# A nanobody against an AraC family transcriptional regulator

A tryptophan juts from a helix of this bacterial AraC family transcriptional regulator, offering a broad aromatic face beside a strand bearing leucine, isoleucine and phenylalanine. This site was the target of a 124-residue nanobody.

Target sequence: MSAELLIAERFALDDLSFVEMVVWQLEAPVAGCEHALKYRLAYVIEGRCVVRYDNEAGKGDHRHIGGREMQYTFRSLDALQIDFWSDVSEREARK

Starting nanobody: QVQLVESGGGLVQAGDSLRVSCAGSGFTIIPLRMGWFRQAPGKEREFVASIDILGDTDYADSVRGRFTISRDNAESMMYLQMNSLKPEDTAVYYCAATFGIIRDVSSPENYKYWGQGTQVTVSS

Predicted complex (target, then binder):
């Protein structure tokens, strides 16, 4: 399956935390989705993933907040980024 | 390649309003924070305003209440509405952007991408 890498970035937020964003454009819809963007966006504090947005094969679009897995309604790559940073910002405010 | 281009600068009278714009291109991801800085002749570049990806804003004290920053993530645009302009606002205005979280939004070295600037001149 051909895929094009659209985003592959890692941002250190401080000594103990970072954000990683990886997005691929596939030629066919991601398994369990009606769109062709495969992604993993993660916010990690002290080696523990606190916020994650991903669409693993067969599971569709999901987000993970504080150990809870929830379905996520994908709208666009832009909306994905904004939604992810909104959750990250809430968690940063609690630090 | 990432580019930022400012426009809308000009010559105005004290008390007038002016809107400057920043057009971004070459962004694969939305900048986490964008900002406006300005530099008058013989002075250091100084912070004016910034706005993050969620719309949260910060302003220099000298412009608070007179200037309004906004952004349109879908069109890769940022704006600065400048009301009640004063001669001391005369400067080249620069658009800046970064993809990282920064704690000191007023520090120019924390912004990775910069435009070429647009001149704003306020006569008395």

All structures and binding effects described here were predicted by computer, and none was measured. Numbering runs sequentially along each chain, without an antibody scheme. Every swap was made in the nanobody's current lead, initially the starting design, and judged against it.

## p.Leu32Gly and p.Leu54Phe

Leu32 in CDR1 rested on the target's Trp85, and Leu54 in CDR2 on its Ser86. The variant scored below the current lead and could not be docked reliably. Glycine may have left the tryptophan uncovered, or phenylalanine may have crowded the helix.

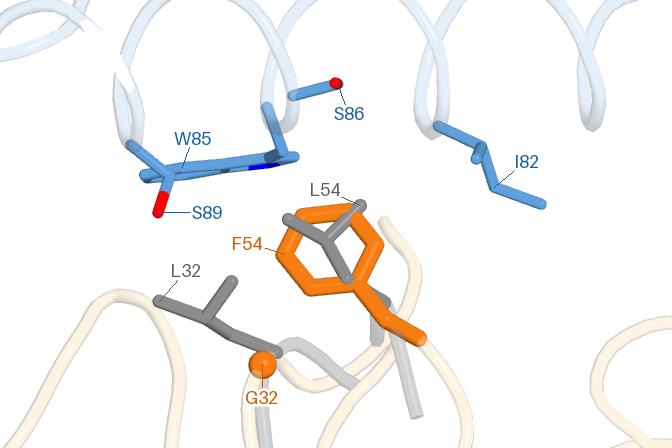
p.Leu32Gly and p.Leu54Phe near target Ile82, Trp85, Ser86 and Ser89, with old side chains gray, new ones orange and target residues blue. Only one of the repeated predictions is pictured each time, with dashes for its possible hydrogen bonds; the text follows the consensus of the predictions, so the two can differ.

## p.Leu32Met and p.Ile53Pro

Leu32 shared target Trp85 with CDR2's Ile53, which also touched target Ile82. Predicted affinity was lower, and the binding geometry became uncertain. Flexible methionine might have fitted less snugly, or proline might have distorted CDR2.

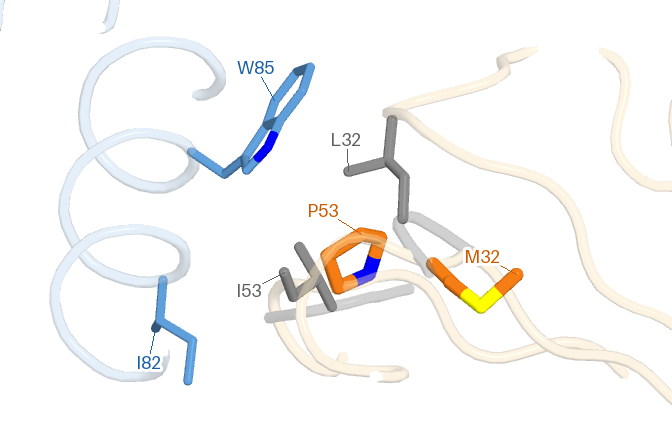
p.Leu32Met and p.Ile53Pro, overlaid on the earlier pose, beside target Ile82 and Trp85.

## p.Ile30Ser

Ile30 in CDR1 lay against target Asp78 and Gln81, with a backbone hydrogen bond to the latter. The modelled interaction got weaker, with no dependable placement. Serine could still offer that backbone bond, so the loss of nonpolar bulk was the likelier cause.

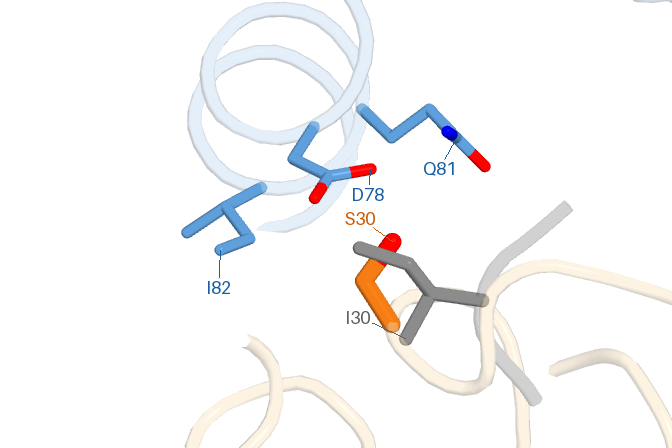
p.Ile30Ser, overlaid on the earlier pose, near target Asp78, Gln81 and Ile82.

## p.Leu32Val and p.Gly100Pro

Leu32 contacted target Trp85, while Gly100 in CDR3 only grazed target Phe11. This variant scored above the starting design and became the current lead.

Val32 kept the tryptophan contact, and Pro100 settled against Phe11. The nanobody's Thr28 gained contact with target Ile7 and a backbone hydrogen bond to Gln81, while its Ile101 traded target Leu13 for Ser89. Proline plausibly stiffened the loop and added nonpolar surface, although valine may also have contributed.

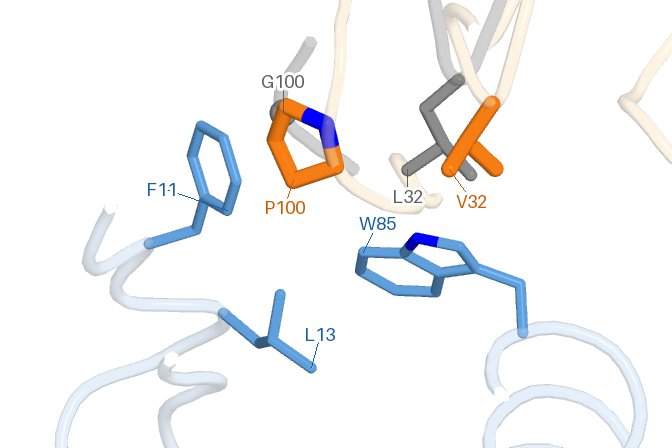
p.Leu32Val and p.Gly100Pro with target Phe11, Leu13 and Trp85.

## p.Ile53Glu and p.Ile101Asp

Ile53 covered target Ile82 and Trp85, and CDR3's Ile101 met Trp85, Val88 and Ser89. The predicted effect was strongly negative, and no convincing complex emerged. Both swaps brought carboxylates to a largely hydrophobic helix face, where shedding water would probably be costly.

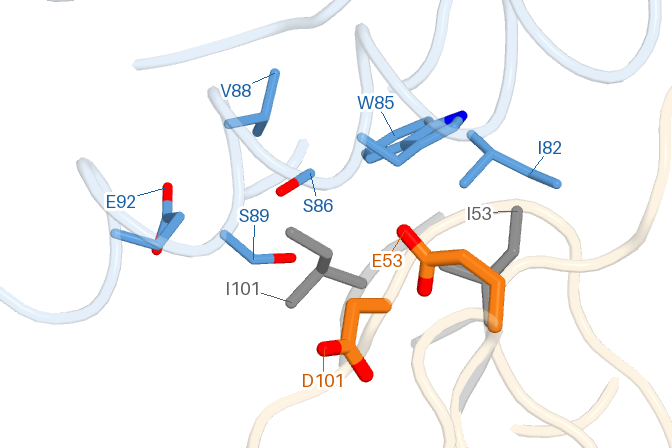
p.Ile53Glu and p.Ile101Asp, overlaid on the earlier pose, near target Ile82, Trp85, Ser86, Val88, Ser89 and Glu92.

## p.Ile29Val

Ile29 in CDR1 spanned Ile7, Glu9 and Phe11 on the target's strand. The variant was expected to be a weaker binder. Valine exchanged Glu9 for target Met21, Ile101 lost target Val88 and Ser89, and the nanobody's Arg103 lost a salt bridge to target Asp14. Removing one methyl group apparently shifted how the nanobody sat.

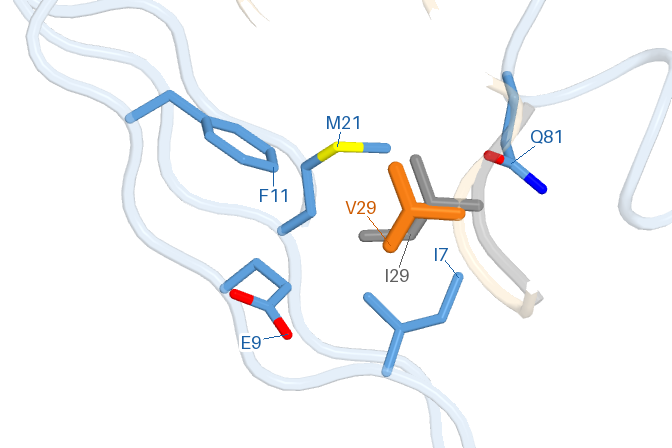
p.Ile29Val among target Ile7, Glu9, Phe11, Met21 and Gln81.

## p.Pro100Met and p.Arg103His

Pro100 leaned on target Phe11, while CDR3's Arg103 formed salt bridges with target Asp14 and Glu92, despite Lys95 nearby. Predicted affinity was much lower. Met100 merely brushed target Ala12, His103 held no lasting contact, and Thr28 lost Ile7 and its hydrogen bond. Proline's rigidity and arginine's charged reach had both gone, and either could have mattered.

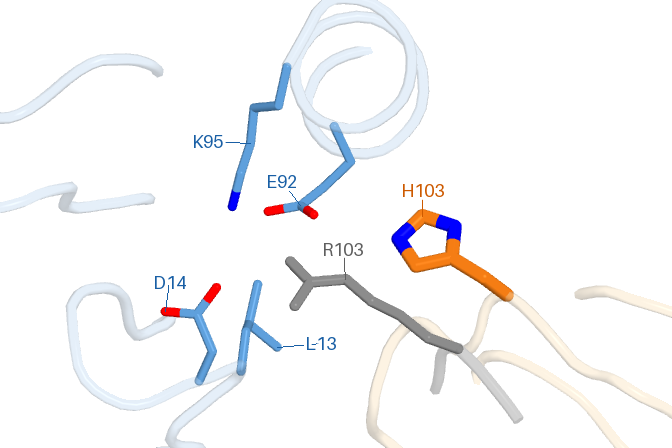
p.Arg103His with target Leu13, Asp14, Glu92 and Lys95.

## p.Thr28Asn and p.Phe99Asn

Thr28 in CDR1 touched target Leu6 and Ile7 and hydrogen-bonded to Gln81, while Phe99 in CDR3 met target Phe11. The modelled interaction got far weaker. Asn28 retained only the backbone bond, Asn99 scarcely reached Phe11, and neighbouring contacts loosened. Small polar amides seemed poor partners for this greasy strand.

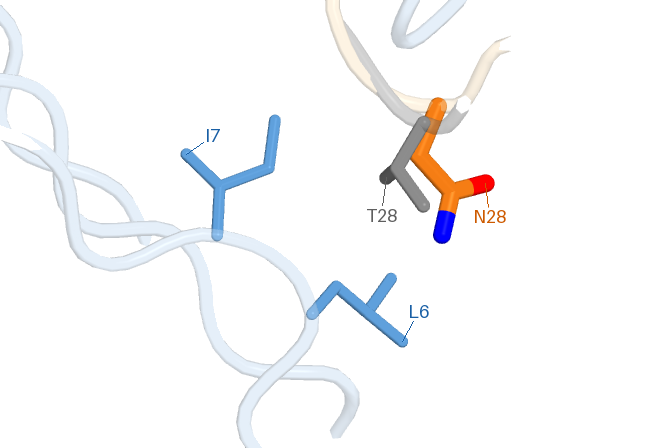
p.Thr28Asn beside target Leu6 and Ile7.

## p.Ile30Tyr and p.Arg103Phe

Ile30 nestled among target Asp78, Gln81 and Ile82, and Arg103 paired with target Asp14 and Glu92. The variant scored far below the current lead, without a trustworthy pose. Tyrosine may have been too bulky for its niche, and phenylalanine could form no salt bridges.

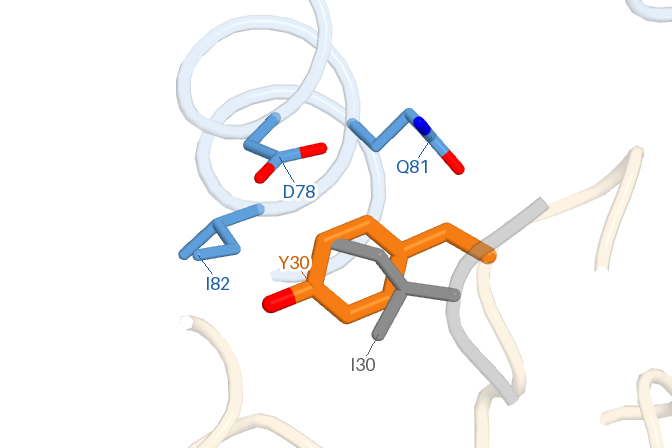
p.Ile30Tyr, overlaid on the earlier pose, near target Asp78, Gln81 and Ile82.

## p.Pro100Leu

Pro100's ring sat against target Phe11. Predicted affinity was much lower with leucine, and the nanobody could not be placed with confidence. Because leucine is also hydrophobic, the result suggested that proline's compact shape or backbone constraint was what counted.

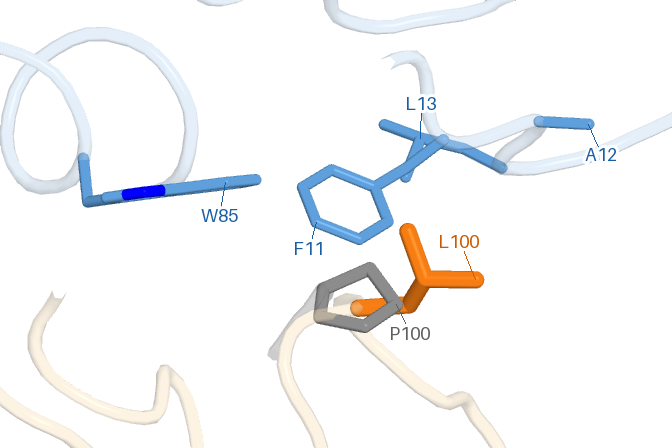
p.Pro100Leu, overlaid on the earlier pose, near target Phe11, Ala12, Leu13 and Trp85.

## p.Leu54Ala and p.Phe99Met

Leu54 touched target Ser86, and Phe99 touched target Phe11. Together the swaps had a negative predicted effect. Ala54 hardly reached the serine, whereas Met99 kept Phe11 and Ile101 picked up target Glu92. Lost coverage of the helix was a plausible cause, though methionine's flexibility could not be excluded.

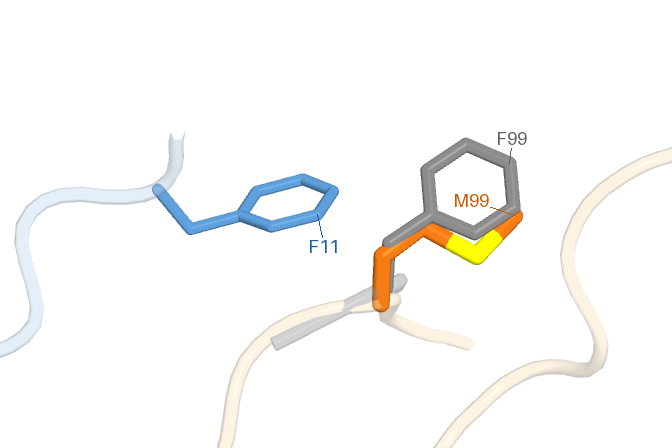
p.Phe99Met beside target Phe11.

## p.Thr28Tyr

Thr28 lay against target Leu6 and Ile7, its backbone bonded to Gln81. The modelled interaction got stronger, making this variant the current lead. Tyrosine kept those contacts and extended to target Leu77. The added hydrophobic coverage presumably outweighed Ile101's loss of target Val88 and Arg103's loss of the Asp14 salt bridge.

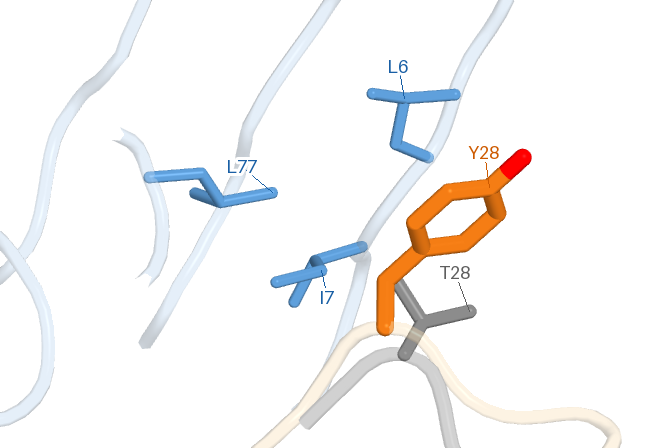
p.Thr28Tyr with target Leu6, Ile7 and Leu77.

## p.Tyr28Gln and p.Pro100Arg

Tyr28 covered target Leu6, Ile7 and Leu77 and bonded to Gln81, while Pro100 met target Phe11. This variant was expected to be a much weaker binder. Gln28 kept only Leu6, Arg100 found no stable partner, and both Ile29 and Phe99 came away from Phe11. Polar replacements appeared to have loosened the hydrophobic cluster along the strand.

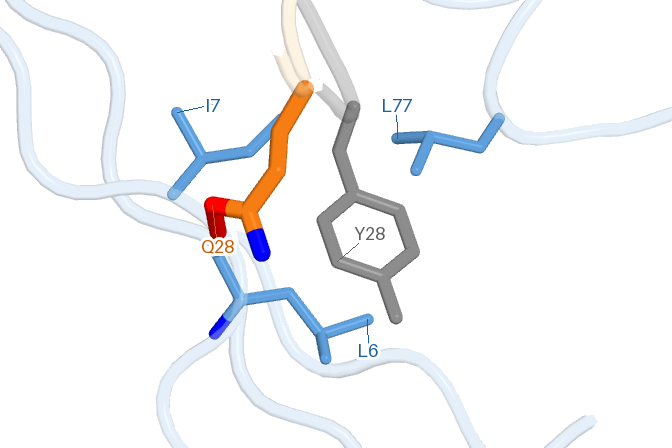
p.Tyr28Gln with target Leu6, Ile7 and Leu77.

## p.Tyr28Thr and p.Phe99Leu

These swaps replaced Tyr28, on target Leu6, Ile7 and Leu77, and Phe99, on target Phe11. Predicted affinity was higher, and the variant took over as the current lead.

Thr28 kept Ile7 and the backbone bond to Gln81, Leu99 held Phe11, and Arg103 regained its salt bridge to target Asp14. Only Leu99 distinguished this variant from the earlier lead carrying Thr28, which pointed to leucine as the source of the gain. Its smaller, branched side chain perhaps let CDR3 seat more closely.

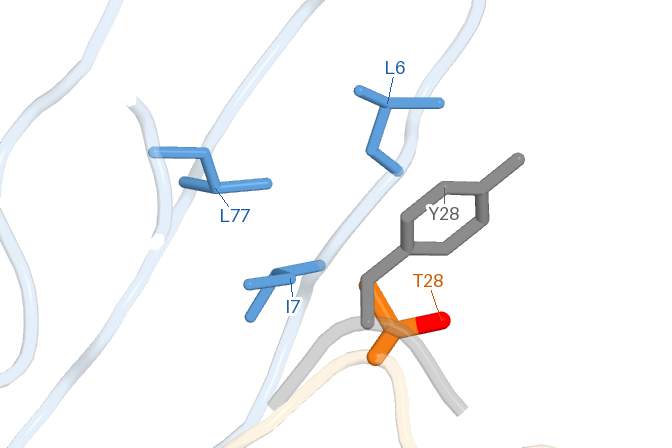
p.Tyr28Thr with target Leu6, Ile7 and Leu77.

## p.Ile30Leu and p.Pro100Leu

Ile30 contacted target Asp78, Gln81 and Ile82, and Pro100 contacted target Phe11. The predicted effect was sharply negative, leaving the binding mode unresolved. Since p.Pro100Leu had done comparable damage alone, little could be inferred about Leu30.

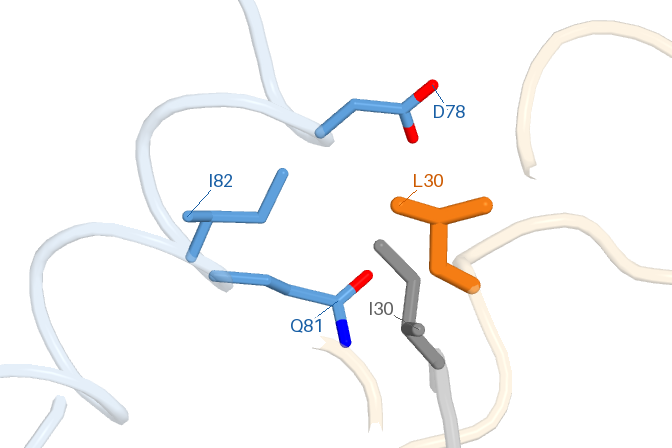
p.Ile30Leu near target Asp78, Gln81 and Ile82.

## p.Ile29Glu and p.Ile53Asn

Ile29 lay across target Ile7, Glu9 and Phe11, and Ile53 across target Ile82 and Trp85. The modelled interaction got much weaker, and no reliable arrangement was found. Both swaps removed hydrophobic contact surface, and Glu29 may also have been repelled by Glu9.

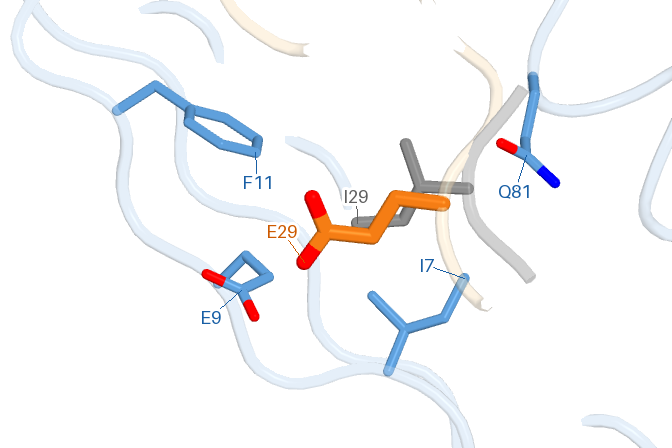
p.Ile29Glu, overlaid on the earlier pose, near target Ile7, Glu9, Phe11 and Gln81.

## p.Leu99Arg

Leu99 rested against target Phe11. The variant scored below the current lead, which was retained. Arginine still touched Phe11 and added a salt bridge to target Glu9, so the contacts alone did not explain the decline. Desolvating and ordering a long, charged side chain may have cost more than the bridge returned.

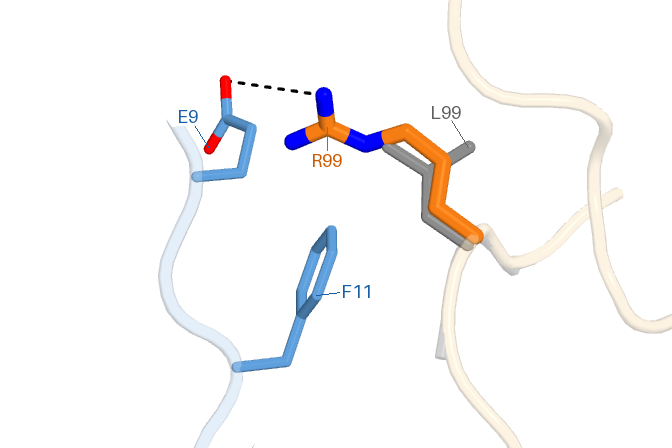
p.Leu99Arg with target Glu9 and Phe11.

## The resulting design

The best design carried p.Leu32Val, p.Phe99Leu and p.Gly100Pro. Its interface was modelled with confidence, and its predicted affinity was far higher than that of the starting nanobody.

Final nanobody: QVQLVESGGGLVQAGDSLRVSCAGSGFTIIPVRMGWFRQAPGKEREFVASIDILGDTDYADSVRGRFTISRDNAESMMYLQMNSLKPEDTAVYYCAATLPIIRDVSSPENYKYWGQGTQVTVSS

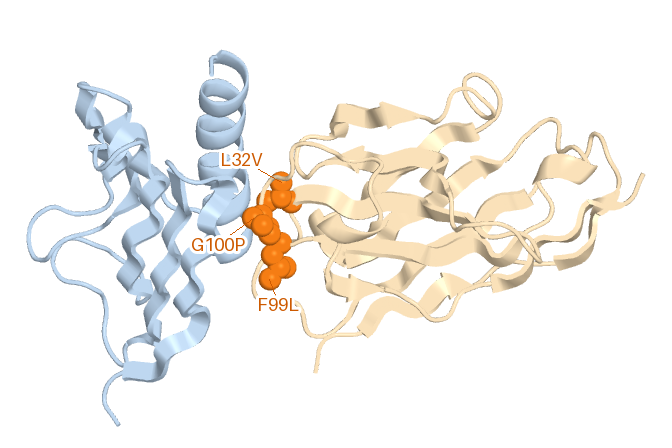
The whole final complex, with the target pale blue, the nanobody pale orange and side chains differing from the start as orange spheres.

## What this target wants from a binder

The predictions favored branched hydrophobic side chains over two patches. On the target's strand, Ile7 and Phe11 were served by the nanobody's Ile29, with Leu99 and Pro100 completing the cover of Phe11. On the helix, target Trp85 was surrounded by Val32, Ile53 and Ile101, with Ile30 and Leu54 covering neighbouring residues.

At the edges, the backbones of nanobody residues 28 and 30 hydrogen-bonded to target Gln81, and Arg103 paired with target Asp14 and Glu92. Position 28 accepted threonine or tyrosine, although tyrosine was never tried alongside Leu99.

The clearest things to avoid, judging from single swaps, were shortening Ile29, making Ile30 small and polar, replacing Pro100 with leucine, and putting arginine at 99. Paired swaps argued more tentatively against polar or acidic residues on either hydrophobic patch, and against giving up Arg103.